Interviewer: The starting design is a nanobody against a bacterial DUF86 domain-containing protein.

Target: MSETHNEARYCRRHIQDMIDYCQKVLSNTEGLDHEAFSTDTLVYDATLRNLELIGEAAIHIPGDLRDAHPEIYWRRFIATRNRLVHGYWGIDDDVIWDVIRTDVPRLLPELRNLLNEVNKESG

Nanobody: QVQLQESGGGLVQPGGSLRLSCAASGFPISSLAMRWYRQAPGEEREFVAFISSSRGYTNYADSVKGRFTISRDNGKNTLYLQMNSLKPEDTAVYFCVAYRHGRPLSWGQGTQVTVSS

Predicted complex (target, then binder):
């Protein structure tokens, strides 16, 4: 029972972190078009950092839980994080724009549903 | 180190056309977001046109929509601005700028466009 509650708390923390970073991506890029995003150093850097943190938190969610929720694009966000950490200069601005305009808005409600499920099981 | 050189400016009558070129060296433009700006005497620099890195999404200032077209030729590492239906208010020095990861890498020297009868 104690180990199960600790594992649930660990998962909830990382899911909540992903939610928080998604919200920062969306709030920091709100109202920007592609041109504004691609030419603003501060917003660009903050966005890359938050995308890196989304993928980092995703790595820490147990593989069994990730496999149980294939509607969530775990691999895409983990791959984005890996490219940012290991190949920053190879990152294409248009790929980042697609992630923030399509993948992050899609991910956020999926993470909220997952968090609700994990909360119900512990509670 | 990206170096940019504009060309193709000149004197043209109202209603005429010009194509500006921005030749890049030192870095492939296929991976760069790029803008055209212009500056008339005594005025601030004005955004004209934008093209994104790999997919080539474009955006234009309202004053030039439908008349100007931004494009690039990755093989020649050159950015273009096709300017049609030119008006006296388009008279300015035109500059290209390259960006990577939100940072301006380089500015061109500018090319003068004068629209006058």
């Amino acid at each position: 029972m104690s180990e199960t509650h600790n594992e649930a708390r660990y998962c909830r923390r990382h899911i909540q972190d992903m939610i928080d970073y998604c919200q920062k991506v969306l709030s920091n890029t709100e109202g920007l078009d592609h041109e504004a995003f691609s030419t603003d150093t501060l917003v660009y850097d903050a966005t890359l950092r938050n995308l890196e943190l989304i993928g980092e938190a995703a790595i820490h969610i147990p593989g069994d839980l990730r496999d149980a929720h294939p509607e969530i694009y775990w691999r895409r966000f983990i791959a984005t994080r890996n490219r940012l950490v290991h190949g920053y200069w190879g990152i294409d601005d248009d790929v980042i724009w697609d992630v923030i305009r399509t993948d992050v808005p899609r991910l956020l409600p999926e993470l909220r549903n997952l968090l609700n499920e994990v909360n119900k099981e512990s509670g | 180190q990206v170096q940019l050189q504009e060309s193709g400016g000149g004197l043209v009558q109202p209603g005429g056309s010009l194509r500006l070129s921005c030749a890049a060296s030192g870095f492939p433009i296929s991976s760069l977001a790029m803008r055209w700006y212009r500056q008339a005497p005594g005025e601030e620099r004005e955004f004209v046109a934008f093209i994104s890195s790999s997919r080539g999404y474009t955006n234009y200032a309202d004053s030039v929509k439908g008349r100007f077209t931004i494009s690039r030729d990755n093989g020649k590492n050159t950015l273009y601005l096709q300017m049609n239906s030119l008006k006296p208010e388009d008279t300015a020095v035109y500059f290209c700028v390259a960006y990577r990861h939100g940072r301006p890498l380089s500015w061109g020297q500018g090319t003068q466009v004068t629209v006058s009868s």

How does it sit?

Designer: The structures and binding outcomes here are all computed predictions, not measurements. Numbering runs sequentially along each chain, without an antibody scheme. The nanobody's R35 in CDR1 and F47 in the framework meet the target's helical E35. CDR2 lies against target H34 and the acidic D92, D94 and D98. CDR3 reaches the target's S38 to D45 stretch and the region around its Y88 and W89.

Interviewer: The first step is R100H, in CDR3. What does that do?

Designer: R100 rests against target W89 and hydrogen-bonds to its backbone. The substitution is predicted to destabilize the complex. Histidine keeps both contacts, but the neighboring H101 loses its backbone hydrogen bond to target D93, perhaps through a shift in the loop. The parent sequence, meaning the best design so far, stays as it is.

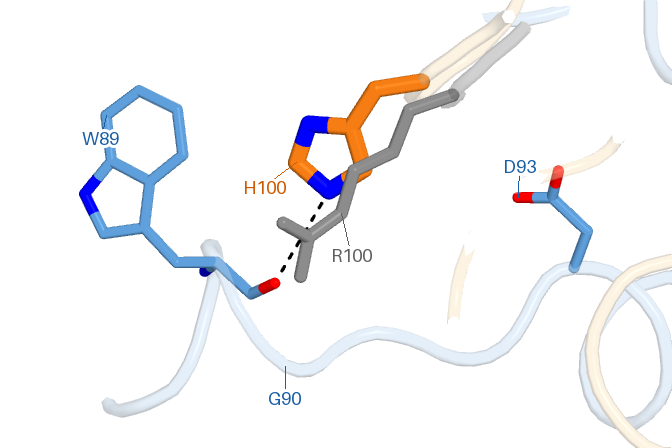
R100H, with the old side chain in gray, the new one in orange, and target W89, G90 and D93 in blue. In every panel, a dashed line is a polar contact in that particular model; some don't hold up in repeat predictions, and the text doesn't count them.

Interviewer: What about F50V with S52R, in CDR2?

Designer: F50 lies against target H34, E35 and S38, while S52 touches target H34 and hydrogen-bonds to D94. Together they are predicted to destabilize the complex greatly. No reliable binding arrangement emerges. Lost aromatic packing or crowding by arginine could be responsible.

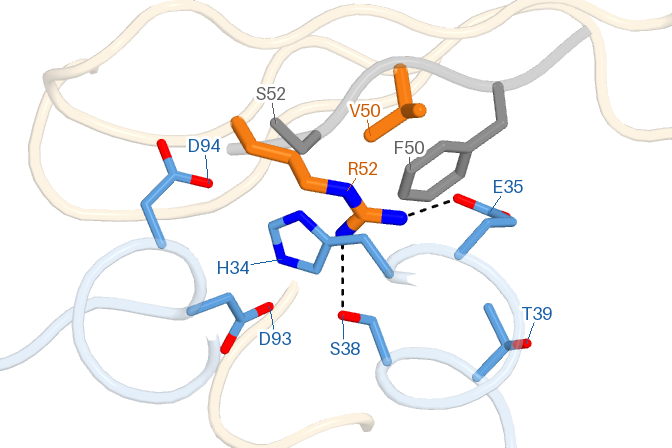
F50V and S52R beside target H34, E35, S38 and D94.

Interviewer: And H101L, in CDR3?

Designer: H101 sits against target Y44, Y88 and W89. It hydrogen-bonds to target Y88, to the I91 backbone and, through its own backbone, to D93. Predicted stability is about unchanged, and the parent sequence stays. Leucine contacts target Y44 and I91 without those bonds, so hydrophobic packing may compensate for them.

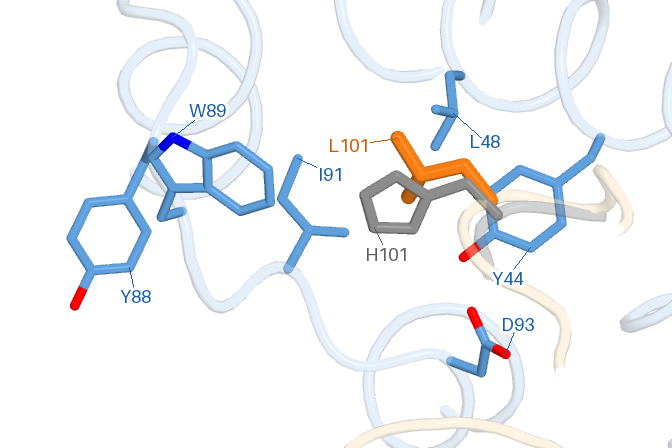
H101L among target Y44, Y88, W89 and I91.

Interviewer: How does R103T fare?

Designer: R103, also in CDR3, leans on target T41 and forms a salt bridge with D45. Threonine is predicted to destabilize the complex severely, leaving the nanobody's placement uncertain. A short, neutral side chain cannot replace that charge pair, which is the likely cost.

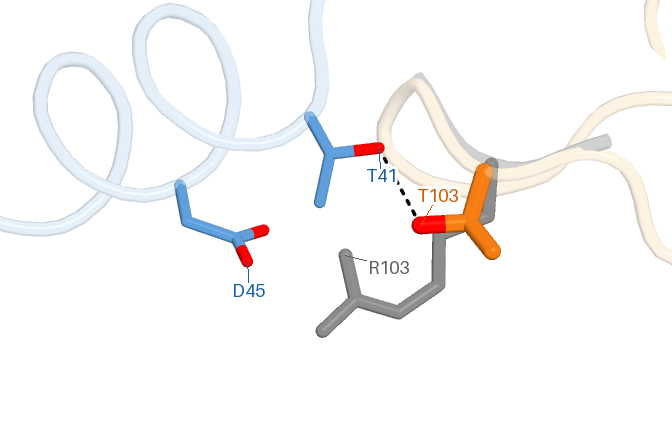
R103T near target T41 and D45.

Interviewer: What happens next door, with G102N?

Designer: The backbone of G102 hydrogen-bonds to the backbones of target S38 and T41, and to the T41 side chain. This step is predicted to destabilize the complex strongly. There is no dependable structure to inspect, but such a close backbone approach probably leaves little room for a side chain.

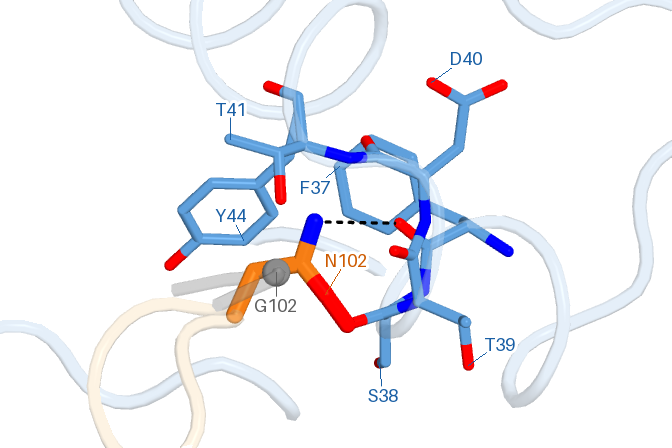
G102N beside target S38, T39, D40 and T41.

Interviewer: And Y99D?

Designer: Y99, in CDR3, rests on target T39. Aspartate is predicted to destabilize the complex by a wide margin, and its contacts cannot be assigned. It removes a ring and brings negative charge toward an acidic surface, and either might hurt.

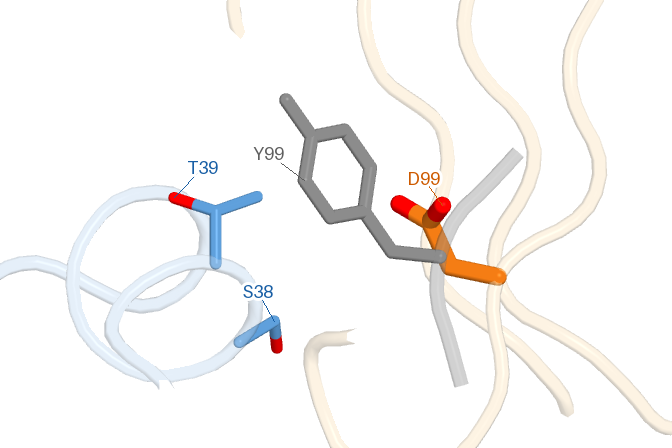
Y99D next to target S38 and T39.

Interviewer: What comes of pairing S52Y with G102A?

Designer: S52 contacts target H34 and D94, and G102 bonds to target S38 and T41. The pair is predicted to destabilize the complex greatly, with no clear docking geometry. Both add bulk at close contacts, so crowding is plausible, though their effects cannot be separated.

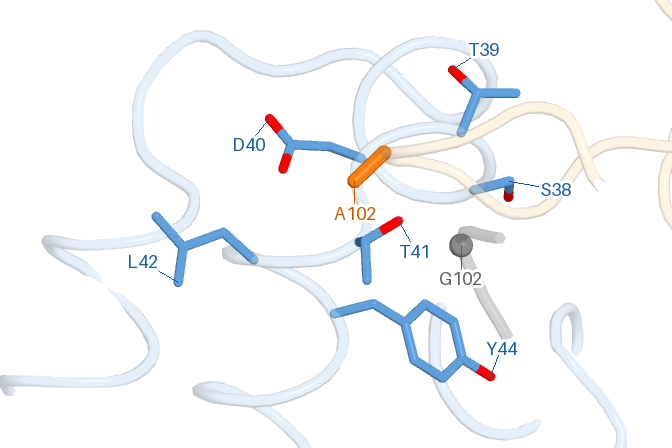
G102A laid onto the parent's pose, near target S38, T41 and Y44.

Interviewer: What about Y57N, in CDR2?

Designer: Y57 lies against target H34. Asparagine is predicted to stabilize the complex, and it enters the parent sequence. It still touches H34 and now hydrogen-bonds to it as well. The small amide probably suits the histidine's polar ring nitrogens better.

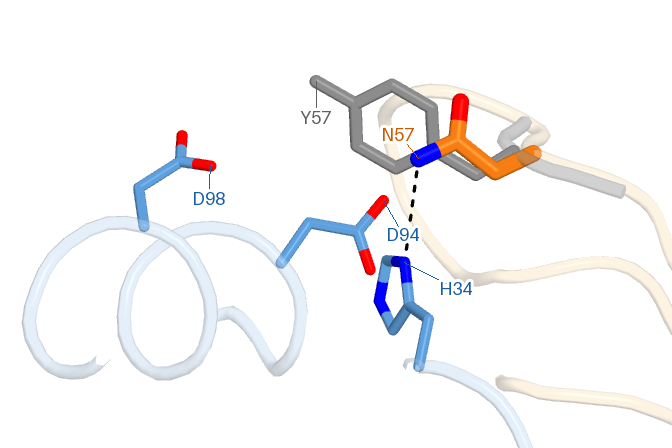
Y57N with target H34, D94 and D98.

Interviewer: On that parent, what does H101G do?

Designer: Here H101 touches target Y44, bonds to the I91 backbone and uses its own backbone to bond to D93. Glycine is predicted to destabilize the complex sharply, so it is not kept. It only grazes target Y44, D45 and D93, and the nanobody's N57 loses its bond to target H34, although S54 gains one to target D94. In this background, a more flexible loop may fail to stay seated.

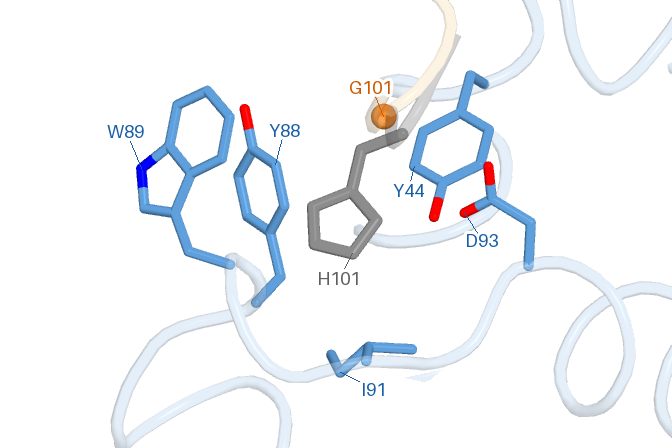
H101G among target Y44, Y88, I91 and D93.

Interviewer: The next step combines A33T in CDR1 with R55F in CDR2. What happens?

Designer: A33 scarcely reaches target S38 and D93. R55 lies against target D94, bonds to it through the backbone, and forms a salt bridge with D98. The combination is predicted to stabilize the complex, and both substitutions are carried forward. T33 gains a hydrogen bond to target D93, while F55 keeps the D94 contacts without the salt bridge. The new hydroxyl may help, as may the ring's packing, but neither can take sole credit.

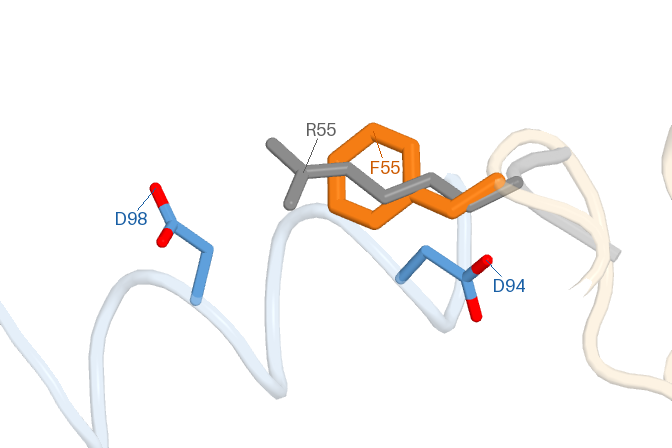
R55F beside target D94 and D98.

Interviewer: What if the reversal F55R comes with H101F?

Designer: F55 has those contacts with target D94. H101 now touches target Y44 and Y88, bonds to the Y88 and I91 backbones, and keeps its backbone bond to D93. This pair is predicted to destabilize the complex. R55 holds target D94 without regaining the salt bridge. F101 meets target Y44, I91 and D92 and retains the D93 bond, while the nanobody's N57 leaves target H34. The lost hydrogen bonds may explain the decline.

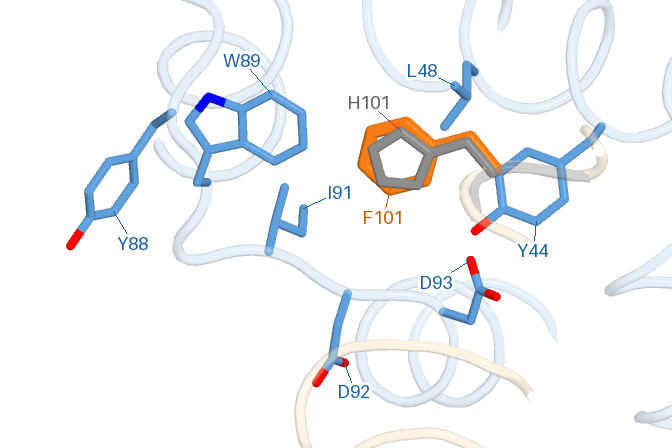
H101F among target Y44, Y88, I91, D92 and D93.

Interviewer: And Y99E together with G102I?

Designer: Y99 rests on target T39, and the G102 backbone bonds to target T41. These substitutions are predicted to destabilize the complex severely, and no trustworthy arrangement results. Charge repulsion at 99 and a branched side chain crowding 102 are both possible causes.

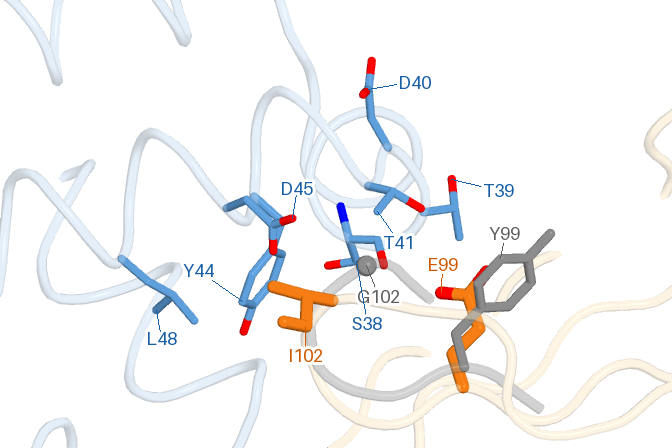
Y99E and G102I laid onto the parent's pose, near target T39, T41, Y44 and D45.

Interviewer: How about F50L with F55L?

Designer: F50 covers target H34, E35 and S38, and F55 contacts target D94. The two leucines are predicted to destabilize the complex greatly, leaving the binding geometry unresolved. Leucine is hydrophobic too, so the size or flatness of a ring probably matters in at least one of these places.

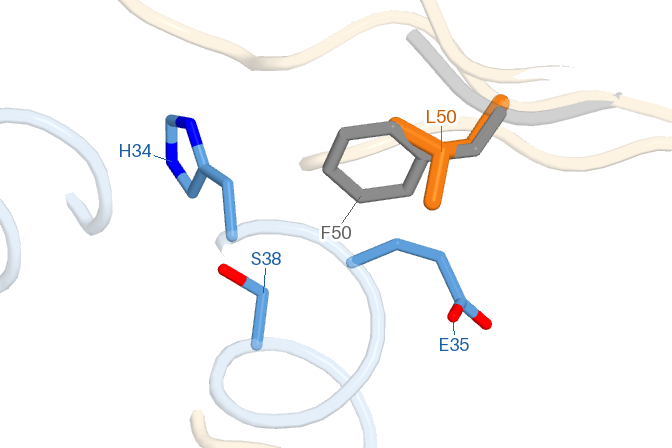
F50L laid onto the parent's pose, beside target H34, E35 and S38.

Interviewer: What does H101F do alone?

Designer: H101 touches target Y44 and Y88 and has its bonds to Y88, I91 and D93. Alone, phenylalanine is predicted to destabilize the complex strongly. It contacts target Y44, L48 and I91 but makes none of those bonds. The nanobody's T33 also loses its bond to target D93, and R35 trades its bond with target T39 for one with S38. The larger ring may shift the whole interface. The penalty is milder alongside F55R, which suggests that it depends on the surrounding sequence.

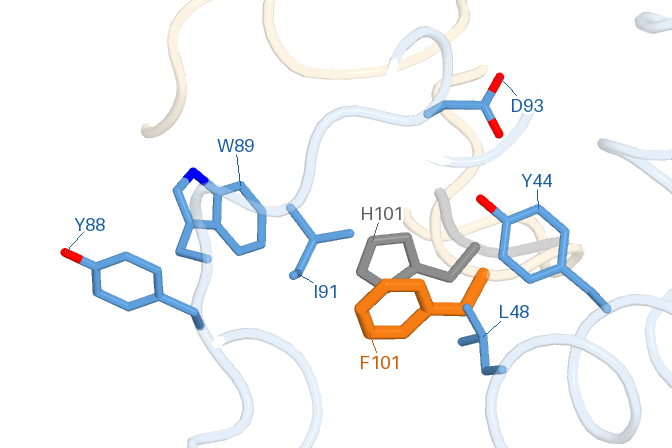
H101F with target Y44, L48, Y88 and I91.

Interviewer: And H101G, on the present parent?

Designer: H101 starts from the same contacts with target Y44, Y88, I91 and D93. This time glycine is predicted to stabilize the complex, and it joins the parent sequence. G101 keeps the backbone bond to target D93. The nanobody's R100 and R103 both come to rest on target Y88, and R100 bonds to its backbone. The only differences from the earlier glycine variant are A33T and R55F. One or both may steady the interface enough for the arginines to use the vacated space.

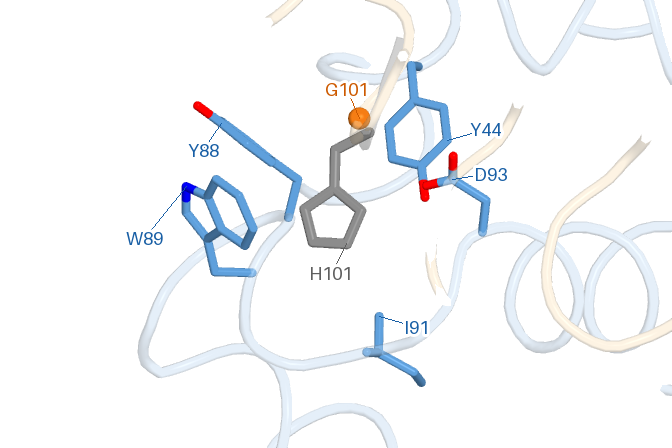
H101G with target Y44, Y88, W89 and D93.

Interviewer: What about Y99F?

Designer: Y99 still lies against target T39. Removing its hydroxyl is predicted to destabilize the complex greatly, with no credible placement for the nanobody. That packing contact does not explain so large an effect. Since a neutral ring also fares badly, charge cannot be the whole story at this position.

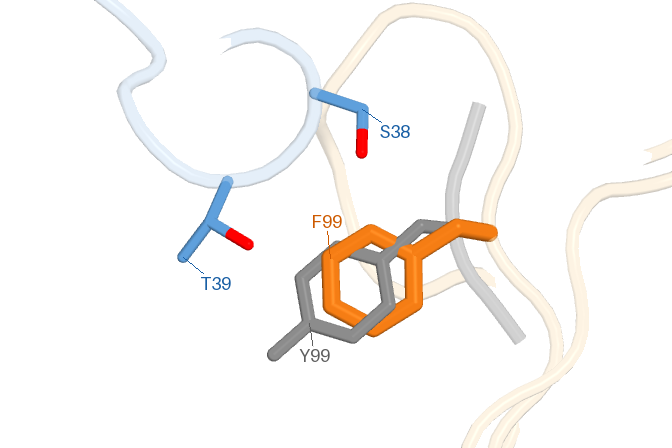
Y99F beside target S38 and T39.

Interviewer: How does S52G turn out?

Designer: S52 touches target H34 and hydrogen-bonds to D94. Glycine is predicted to destabilize the complex. It only brushes target D94, and the nanobody's N57 loses hold of target H34. A new backbone bond from its G56 to target D94 apparently does not compensate. The serine probably helps organize this part of CDR2.

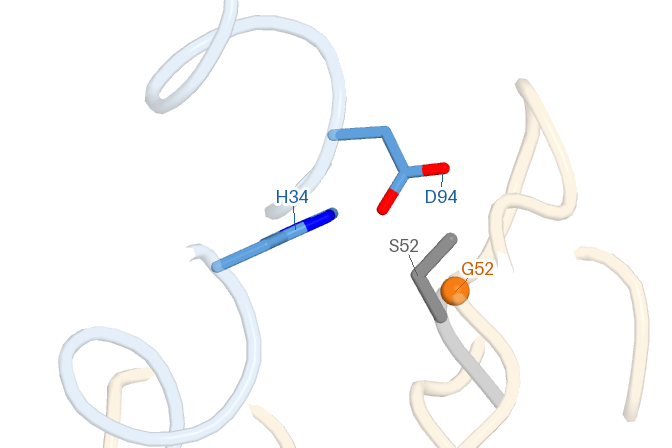
S52G near target H34 and D94.

Interviewer: And G102H?

Designer: G102 holds target T41 through backbone hydrogen bonds. Histidine is predicted to destabilize the complex severely, and no reliable contacts can be read. As with the other replacements here, the site may demand glycine's small size or its unusual backbone angles.

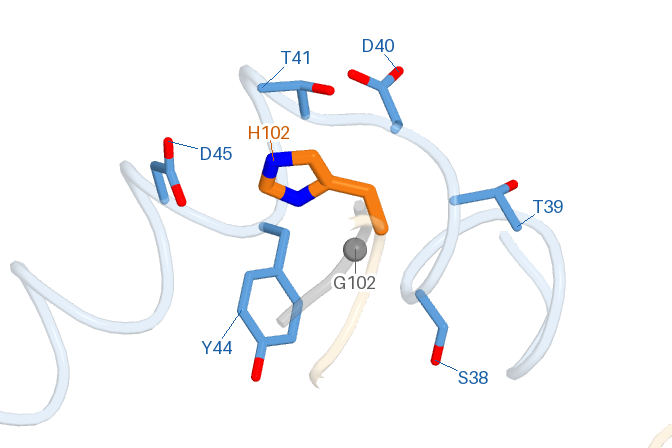
G102H near target S38, T41, Y44 and D45.

Interviewer: Which design comes out best overall?

Designer: The one carrying A33T, R55F, Y57N and H101G. Relative to the start, that set is predicted to stabilize the complex greatly, and the interface is modelled with confidence.

Its sequence is: QVQLQESGGGLVQPGGSLRLSCAASGFPISSLTMRWYRQAPGEEREFVAFISSSFGNTNYADSVKGRFTISRDNGKNTLYLQMNSLKPEDTAVYFCVAYRGGRPLSWGQGTQVTVSS

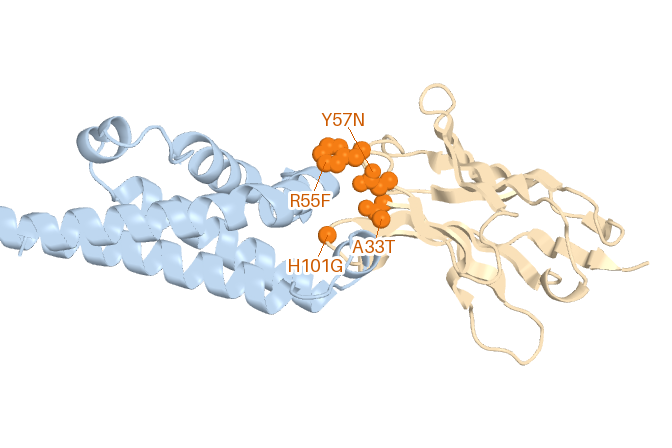
The whole final complex, with the target in pale blue, the nanobody in pale orange and the side chains that differ from the start as orange spheres.

Interviewer: So what does this target want from a binder?

Designer: The predictions favor small hydrogen-bonding side chains facing the target's acidic D92 to D94 stretch, supplied by the nanobody's T33, S52, S53 and S54. Beside them, F55 lies over target D94 and D98, though its benefit appears only jointly with T33. Around target H34 and E35, they favor the nanobody's N57 amide and F50 ring, the latter judged only from paired substitutions. Its R35 and F47 also meet target E35 but, like S53 and S54, are never varied.

In CDR3, they favor tyrosine at 99 against target T39, arginine at 100 against target Y88 and W89, glycine at 102 against target T41, and arginine at 103 paired with target D45. Glycine at 101 is favored only once T33 and F55 are present.

They disfavor adding a side chain at 102, replacing Y99 even with phenylalanine, and giving up either of those arginines. They also disfavor phenylalanine at 101, glycine at 52, and combinations that enlarge 52 or remove the ring at 50. Because the same substitution at 101 is predicted to hurt in one parent sequence and help in another, a rejected change can be worth revisiting once the rest of the interface has changed.